# Designing an antibody Fv against contactin-1

The target is a fibronectin type-III domain of contactin-1: APTEVGVKVLSSSEISVHWEHVLEKIVESYQIRYWAAHDKEEAANRVQVTSQEYSARLENLLPDTQYFIEVGACNSAGCGPPSDMIEAFTKKAPPS

The starting Fv, with VH and VL each numbered sequentially: VH: QVQLVQSGAEVKKPGASVKVSCKASGYTFTSYLINWMRQAPGQGLEWMGWIQTDSDSTTYADKFQGRVTFTLDTSISTAYMELSRLRSDDTAVYYCARRNQRVRGLDYWGQGTLVTVSS VL: DVVMTQSPLSLPVTLGQPASISCRSSQSLDLSKGSNSLHWYLQKPGQSPQLLIYLASKRASGVPDRFSGSGSGTDFTLKISRVEAEDVGVYYCMQTLGSTVTFGQGTKLEIK

A model of the two together, with the target as the first chain:
């Protein structure tokens, strides 16, 4: 499983996720699963990036919202166990 | 080692403001939210809100909205809480604590700052 | 707004005996994979609160194994298998669901 998963909140609608390379396996891609705390995990969104990436940008997020994030390492046989779950909070949107 | 050191005790009159500092050390300050709580004498803990240290985004508990302001000076790894229009029932020990993203809770607390509001 | 209710509020205990503290939330705190956003703190006399149990059942670093947490959803329990003199203080449960943080009223544990 990917380790040292961290986040940086970029805006009211974007979060950057980063992790350390998984060195013990042949890794072809990483899958990032994320969902708002008020949603069920079944509704998780997914982002896939190549194994050369150590980060991903999560976009079109709700403002002022708690998100849960997991990162998994994947190859043609499937994905391994995900990272420990980490939380992040989007910024508040500016008032209208 | 993680440490949060708060400013010293304050005595204020009703109507004044107080600003409490919380200096962090032993970790990357901008990686953790700072939460503020208070505890009136003989009473339980009450959450006041938090500030995101990488963005200055704040969330205030409804009770304190309009009277409390959280700020940062990231160059010295310090968070501030300012409470205005003080009343006698604002007498309390004020705490800062950091929120750990994996724990999803408050793992390290400052030592507390007694603010006494009396006429 | 999530309301946290502790019981009992006062807990006199004989040294060496077990103790149990209950915490109930007004909303389910089980958001995914048995991960409950419920934590337990001890505030010893004259000190800041210290984290004992996080995510309902995980012991914080340095916390003796006589402390354990259990429960899910809306009902949570902190147990001390054998109370020691150093366990005296006020115990709080705390929830961190969403954009708010709420504490229980506190349970004062005393040696009788």
């Amino acid at each position: 499983a990917p380790t040292e998963v961290g986040v940086k909140v970029l805006s009211s609608s974007e979060i950057s996720v980063h992790w350390e390379h998984v060195l013990e396996k042949i890794v072809e891609s990483y899958q990032i699963r994320y969902w708002a705390a008020h949603d069920k995990e079944e509704a998780a969104n997914r982002v896939q990036v190549t194994s050369q990436e150590y980060s991903a940008r999560l976009e079109n997020l709700l403002p002022d919202t708690q998100y849960f994030i997991e990162v998994g390492a994947c190859n043609s046989a499937g994905c391994g166990p995900p990272s420990d779950m980490i939380e992040a909070f989007t910024k508040k949107a500016p008032p209208s | 080692q993680v440490q949060l050191v708060q400013s010293g005790a304050e005595v204020k009159k009703p109507g004044a403001s107080v600003k409490v500092s919380c200096k962090a050390s032993g970790y990357t300050f901008t990686s953790y939210l700072i939460n503020w709580m208070r505890q009136a004498p003989g009473q339980g803990l009450e959450w006041m809100g938090w500030i995101q240290t990488d963005s200055d985004s704040t969330t205030y508990a409804d009770k304190f909205q309009g009277r409390v302001t959280f700020t940062l000076d990231t160059s010295i790894s310090t968070a501030y809480m300012e409470l205005s229009r003080l009343r006698s029932d604002d007498t309390a020990v004020y705490y800062c604590a950091r929120r750990n993203q994996r724990v999803r809770g408050l793992d390290y607390w400052g030592q507390g700052t007694l603010v006494t509001v009396s006429s | 707004d999530v309301v946290m209710t502790q019981s009992p509020l006062s807990l006199p205990v004989t040294l060496g005996q077990p103790a149990s503290i209950s915490c109930r939330s007004s909303q389910s705190l089980d958001l995914s994979k048995g991960s409950n956003s419920l934590h337990w703190y001890l505030q010893k006399p004259g000190q800041s609160p210290q984290l004992l149990i996080y995510l309902a059942s995980k012991r914080a670093s340095g916390v003796p194994d006589r402390f354990s947490g259990s429960g899910s959803g809306t009902d949570f329990t902190l147990k001390i298998s054998r109370v020691e003199a150093e366990d005296v203080g006020v115990y709080y449960c705390m929830q961190t669901l969403g954009s708010t943080v709420t504490f229980g009223q506190g349970t004062k544990l005393e040696i009788k």

Every structure and binding effect here is computed rather than measured.

## Design 1

Problem: With VL K33→Y, does the binder become less sticky toward the target?

Solution: No, it is predicted to be about as sticky, so the starting Fv remains our reference. Lysine forms salt bridges with target E41 and E70 but sits near the positive R33. Tyrosine simply packs against E41, so lost attraction may be offset by relieved repulsion.

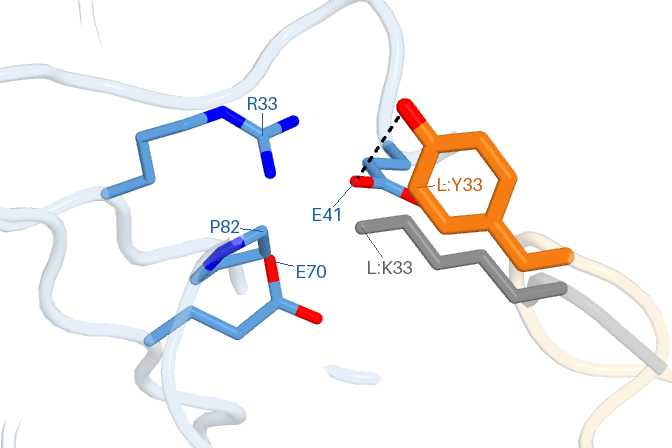
VL K33→Y, old side chain gray and new orange, with target R33, E41 and E70 in blue. These views use one predicted model apiece and draw its polar contacts as dashes; some don't hold up in repeat predictions, and the text doesn't count them.

## Design 2

Problem: Should we worry that VH Q101→Y might wreck binding?

Solution: No, it seems to leave predicted binding alone. Tyrosine adds packing against target G6 and E87 to no evident benefit. The I86 contact survives, as does the hydrogen bond to E87, which uses only backbone atoms.

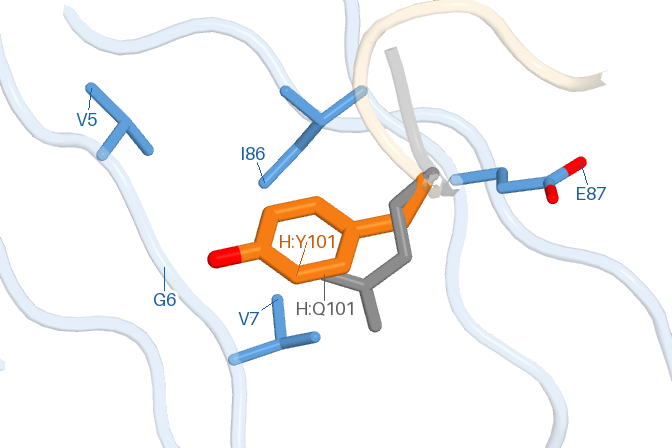
VH Q101→Y beside target G6, I86 and E87.

## Design 3

Problem: What does VH T58→E/R99→F do to affinity?

Solution: It sharply reduces predicted affinity. In the reference, the VH T58 backbone hydrogen-bonds to target K92, while VH R99 pairs with target E87 and rests against F89. The variant cannot be placed reliably on the target, so the missing salt bridge is only a suspect.

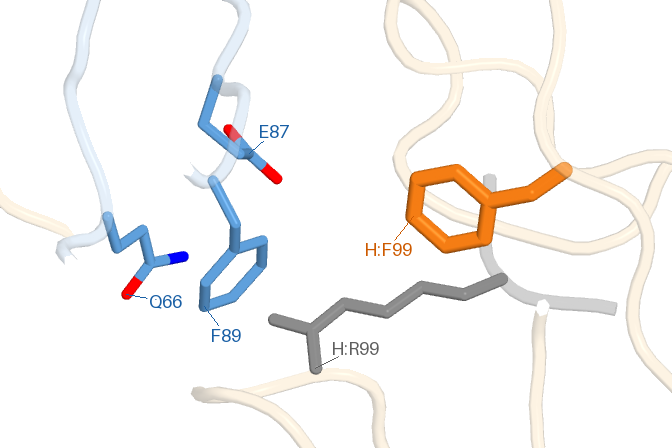
VH R99→F with target Q66, E87 and F89.

## Design 4

Problem: Would VH R104→P/VL G98→R bind less well than the reference?

Solution: Yes, it is expected to bind less well. VH R104 lies against target F68, M85 and E87, whereas proline only grazes E87. The new VL arginine trades a backbone hydrogen bond to target Q66 for a bond to the A37 backbone. Lost packing may be the larger cost.

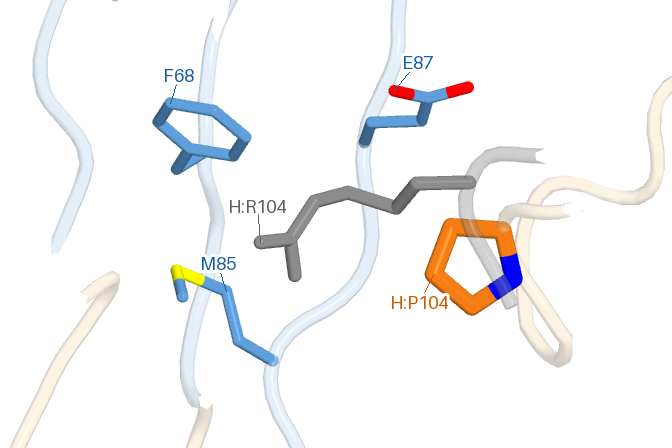
VH R104→P beside target F68, M85 and E87.

## Design 5

Problem: Does binding rise after VL G98→R alone?

Solution: No, predicted binding stays flat. Arginine gives up the bond to target Q66 and merely brushes A37, H38 and Q66. That tolerance points to the proline as the likely liability in design 4.

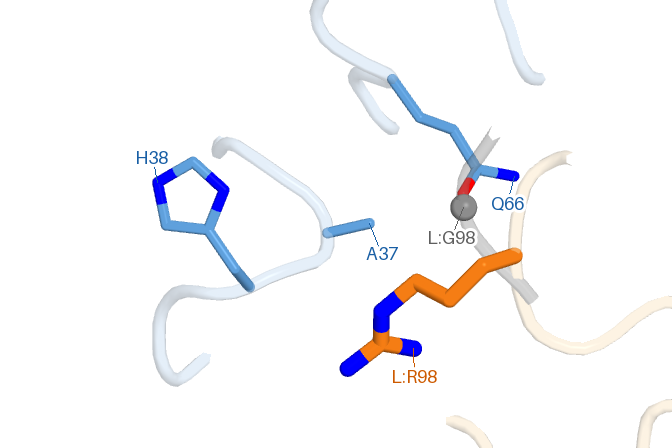
VL G98→R near target A37, H38 and Q66.

## Design 6

Problem: Does VL L31→M make the binder less sticky?

Solution: No, it is modelled as about equally sticky. Both side chains pack against target F68, apparently an even hydrophobic exchange. A new hydrogen bond from VH D54 to the target V9 backbone brings no clear gain.

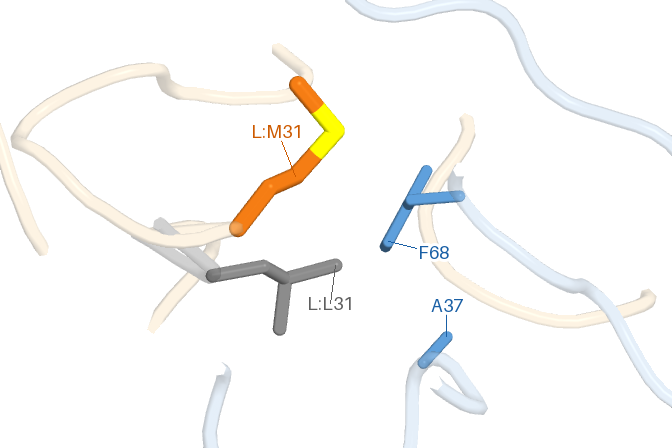
VL L31→M beside target A37 and F68.

## Design 7

Problem: Is there reason to fear that VH S57→D/Q101→N spoils binding?

Solution: No, it is predicted to enhance binding, and both changes enter the reference. VH S57 hardly reaches target K91 and K92, but aspartate packs against K91 and forms a salt bridge with K92, which also gains a hydrogen bond from VH T59. Asparagine keeps the backbone bond to target E87 and packs against E87 as well as I86. An acid beside two lysines is a plausible explanation, though neither change is tested alone.

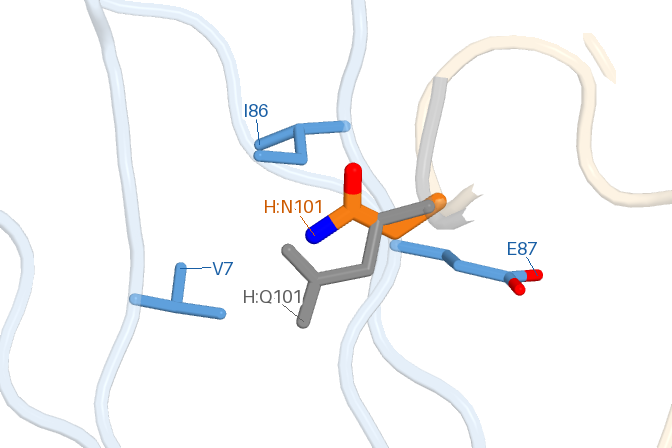
VH Q101→N beside target V7, I86 and E87.

## Design 8

Problem: How does VH R99→N/N101→F affect affinity?

Solution: It greatly reduces computed affinity, and no dependable model of the complex emerges. Neutral asparagine cannot replace the salt bridge to target E87. Since VH 101 tolerates an aromatic ring in design 2, suspicion falls mainly on losing the arginine.

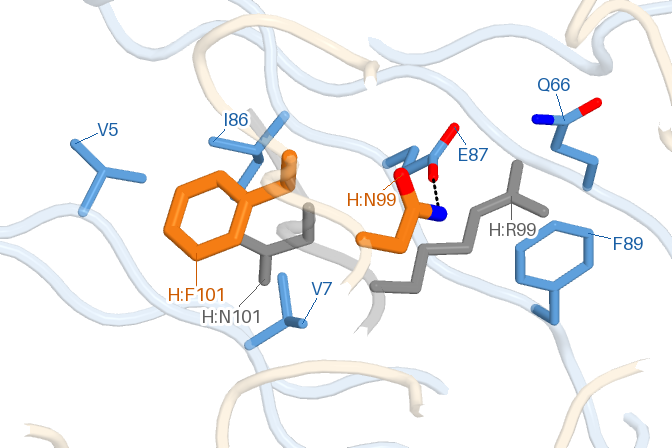
VH R99→N/N101→F with target I86, E87 and F89.

## Design 9

Problem: Would VH R104→F bind more weakly than the reference?

Solution: No, it is predicted to bind better and becomes the reference. Arginine contacts target F68 and E87 at this stage. Phenylalanine also covers M85 and I86, and VL L31 now reaches target M85. This largely hydrophobic patch probably suits a ring better than a charged chain.

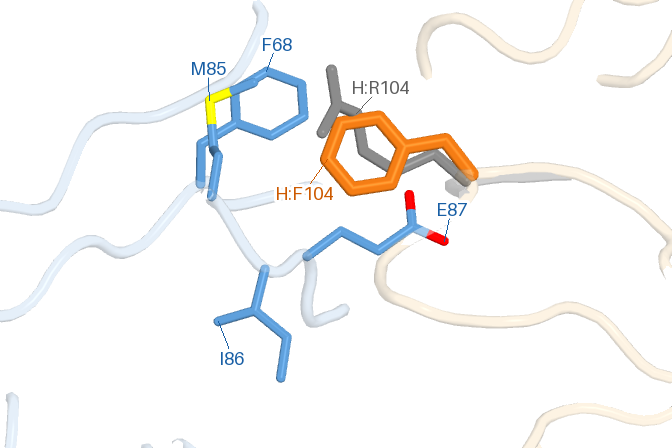
VH R104→F beside target F68, M85, I86 and E87.

## Design 10

Problem: Does binding increase with VL T96→I?

Solution: No, predicted binding falls steeply. Either residue only skims target Q66, so direct contacts do not explain it. The effect may pass through CDR-L1: VL L31 loses target M85, and VL S32 loses its hydrogen bond to target E41 while gaining contact with W35.

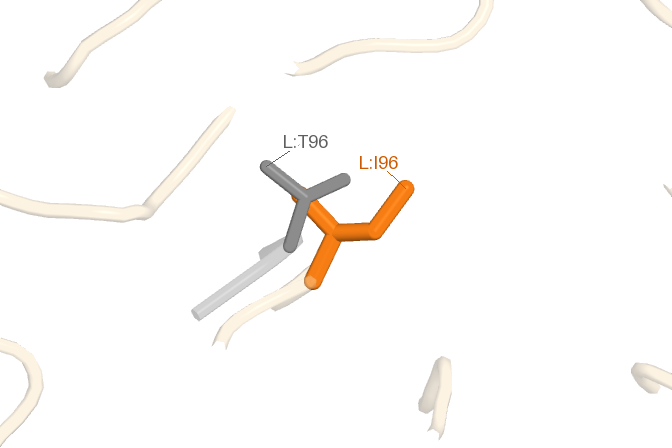
VL T96→I, with no target residue close enough to draw.

## Design 11

Problem: Is the binder less sticky with VH W50→L/D54→Q?

Solution: Yes, it is predicted to be less sticky. Tryptophan packs against target F89, while the smaller leucine finds no lasting contact. VL S99 picks up F89, but VH T59 loses its bond to target K92. VH 54 is peripheral before and after, so the missing ring is the likelier cause.

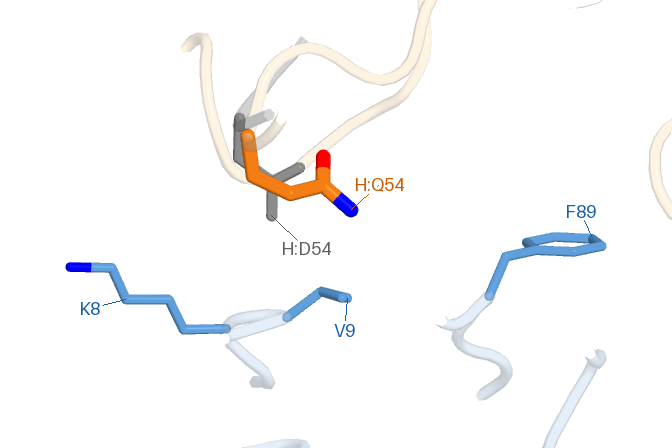
VH D54→Q near target K8, V9 and F89.

## Design 12

Problem: Should we be concerned that VL L31→V harms binding?

Solution: No, computed binding improves, and valine joins the reference. It retains target F68 and M85, and its backbone gains a hydrogen bond to W35. VL S32 also meets W35, losing its hydrogen bond to target E41. VL K33 swaps its E41 salt bridge for a backbone hydrogen bond and escapes target R33. The shorter, branched side chain may let the loop settle more comfortably.

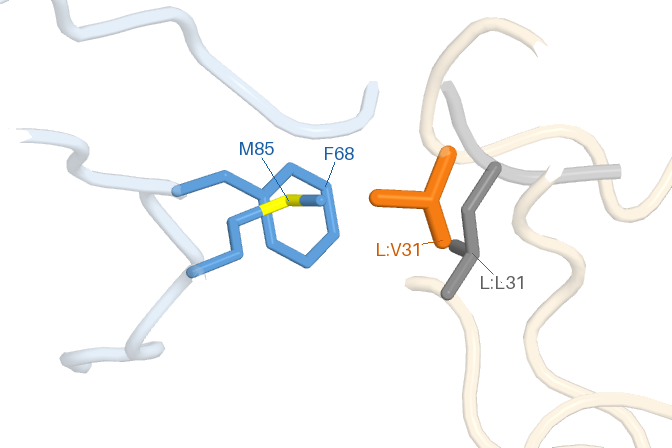
VL L31→V beside target F68 and M85.

## Design 13

Problem: What happens to affinity with VL S35→I?

Solution: Predicted affinity is about unchanged. Serine scarcely meets target M85, and isoleucine makes no stable contact, suggesting little to gain here. VL K33 loses its backbone bond to target E41 without evident cost.

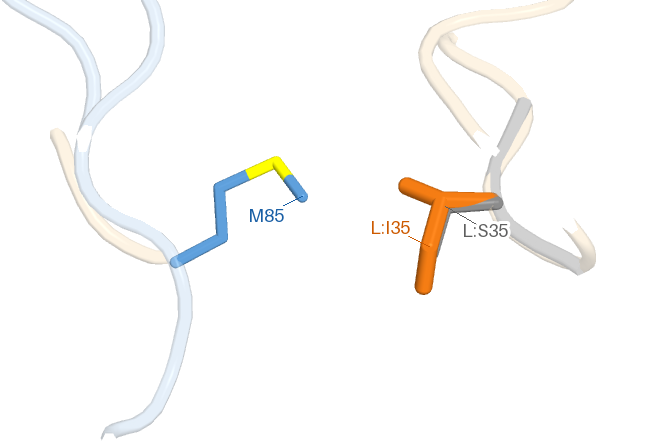
VL S35→I near target M85.

## Design 14

Problem: Would VH D57→E/R99→N bind less well than the reference?

Solution: Yes, far less well in the prediction. Glutamate preserves the contacts with target K91 and the K92 backbone, although VH S55 loses K91. Asparagine offers target E87 only a hydrogen bond and leaves F89. Arginine's charge and reach again appear important, though the changes are not separated.

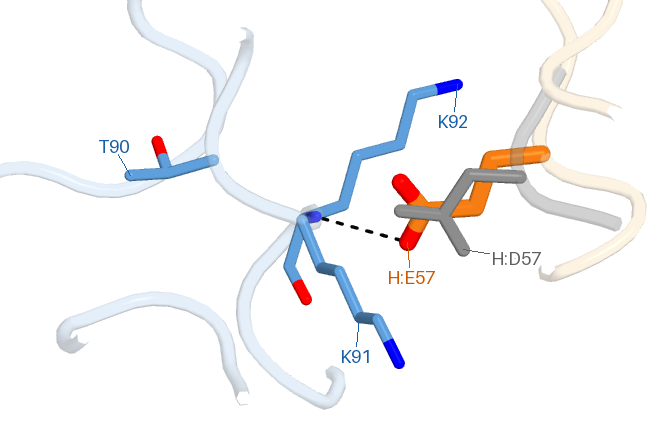
VH D57→E beside target T90, K91 and K92.

## Design 15

Problem: Does binding rise after VH W50→F/R99→G?

Solution: No, modelled binding drops sharply. Phenylalanine still meets target F89, but glycine has no side chain to engage E87 or F89, which probably explains much of the loss.

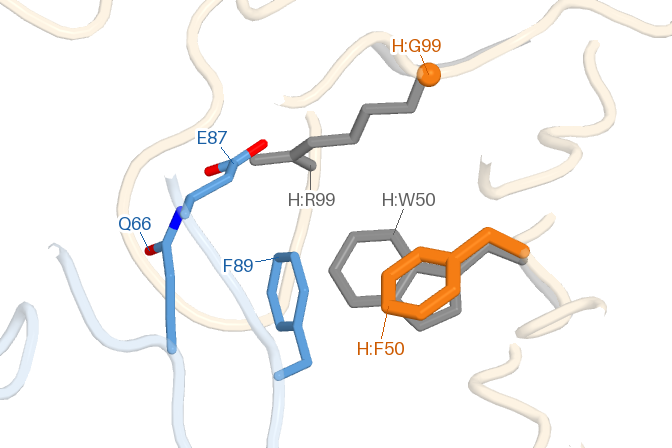
VH W50→F/R99→G with target Q66, E87 and F89.

## Design 16

Problem: Does VH R102→I/F104→W leave the binder less sticky?

Solution: Yes, it is expected to be less sticky. Isoleucine contacts target D84, giving up arginine's hydrogen bond to the V5 backbone and its packing against I86. Tryptophan gains a bond to the target M85 backbone but also loses I86, while VL V31 loses target W35 and M85. Either the missing arginine or the bulkier ring could be responsible.

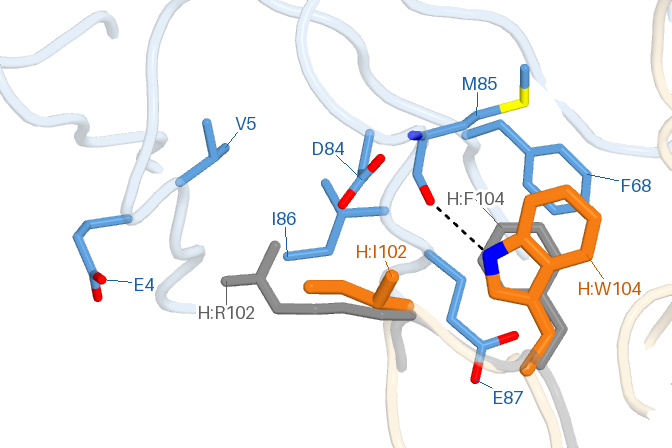
VH R102→I/F104→W among target V5, F68, D84, M85 and I86.

## What the target wants

The best design is design 12, which carries VH S57→D/Q101→N/R104→F and VL L31→V. It has a confidently modelled interface and is predicted to bind far better than the start.

Its sequence: VH: QVQLVQSGAEVKKPGASVKVSCKASGYTFTSYLINWMRQAPGQGLEWMGWIQTDSDDTTYADKFQGRVTFTLDTSISTAYMELSRLRSDDTAVYYCARRNNRVFGLDYWGQGTLVTVSS VL: DVVMTQSPLSLPVTLGQPASISCRSSQSLDVSKGSNSLHWYLQKPGQSPQLLIYLASKRASGVPDRFSGSGSGTDFTLKISRVEAEDVGVYYCMQTLGSTVTFGQGTKLEIK

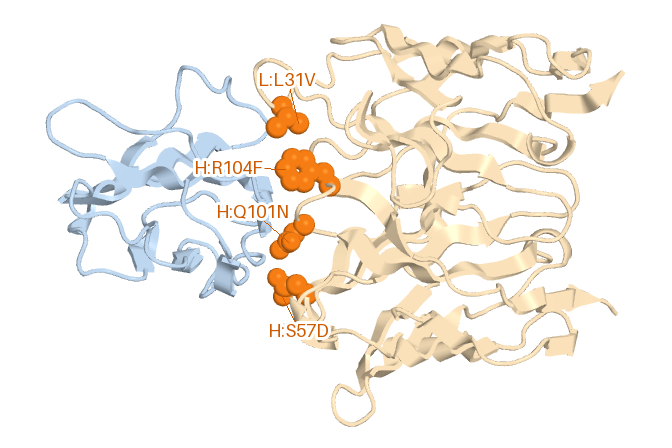
The final complex, target pale blue and binder pale orange, with changed side chains as orange spheres.

The predictions favor arginine at VH 99, paired with target E87 and sharing F89 with VH L33 and W50. Every design replacing it fares far worse, though always alongside another change. For the hydrophobic patch of target F68, M85 and I86, they favor phenylalanine at VH 104 and a compact valine at VL 31. They also favor, as a pair, aspartate at VH 57 beside target K91 and K92 and asparagine at VH 101, whose backbone bonds to target E87.

The predictions argue against isoleucine at VL 96, however marginal that position looks. Less certainly, because the changes come in pairs, they discourage proline or tryptophan at VH 104, leucine at VH 50, and giving up VH R102.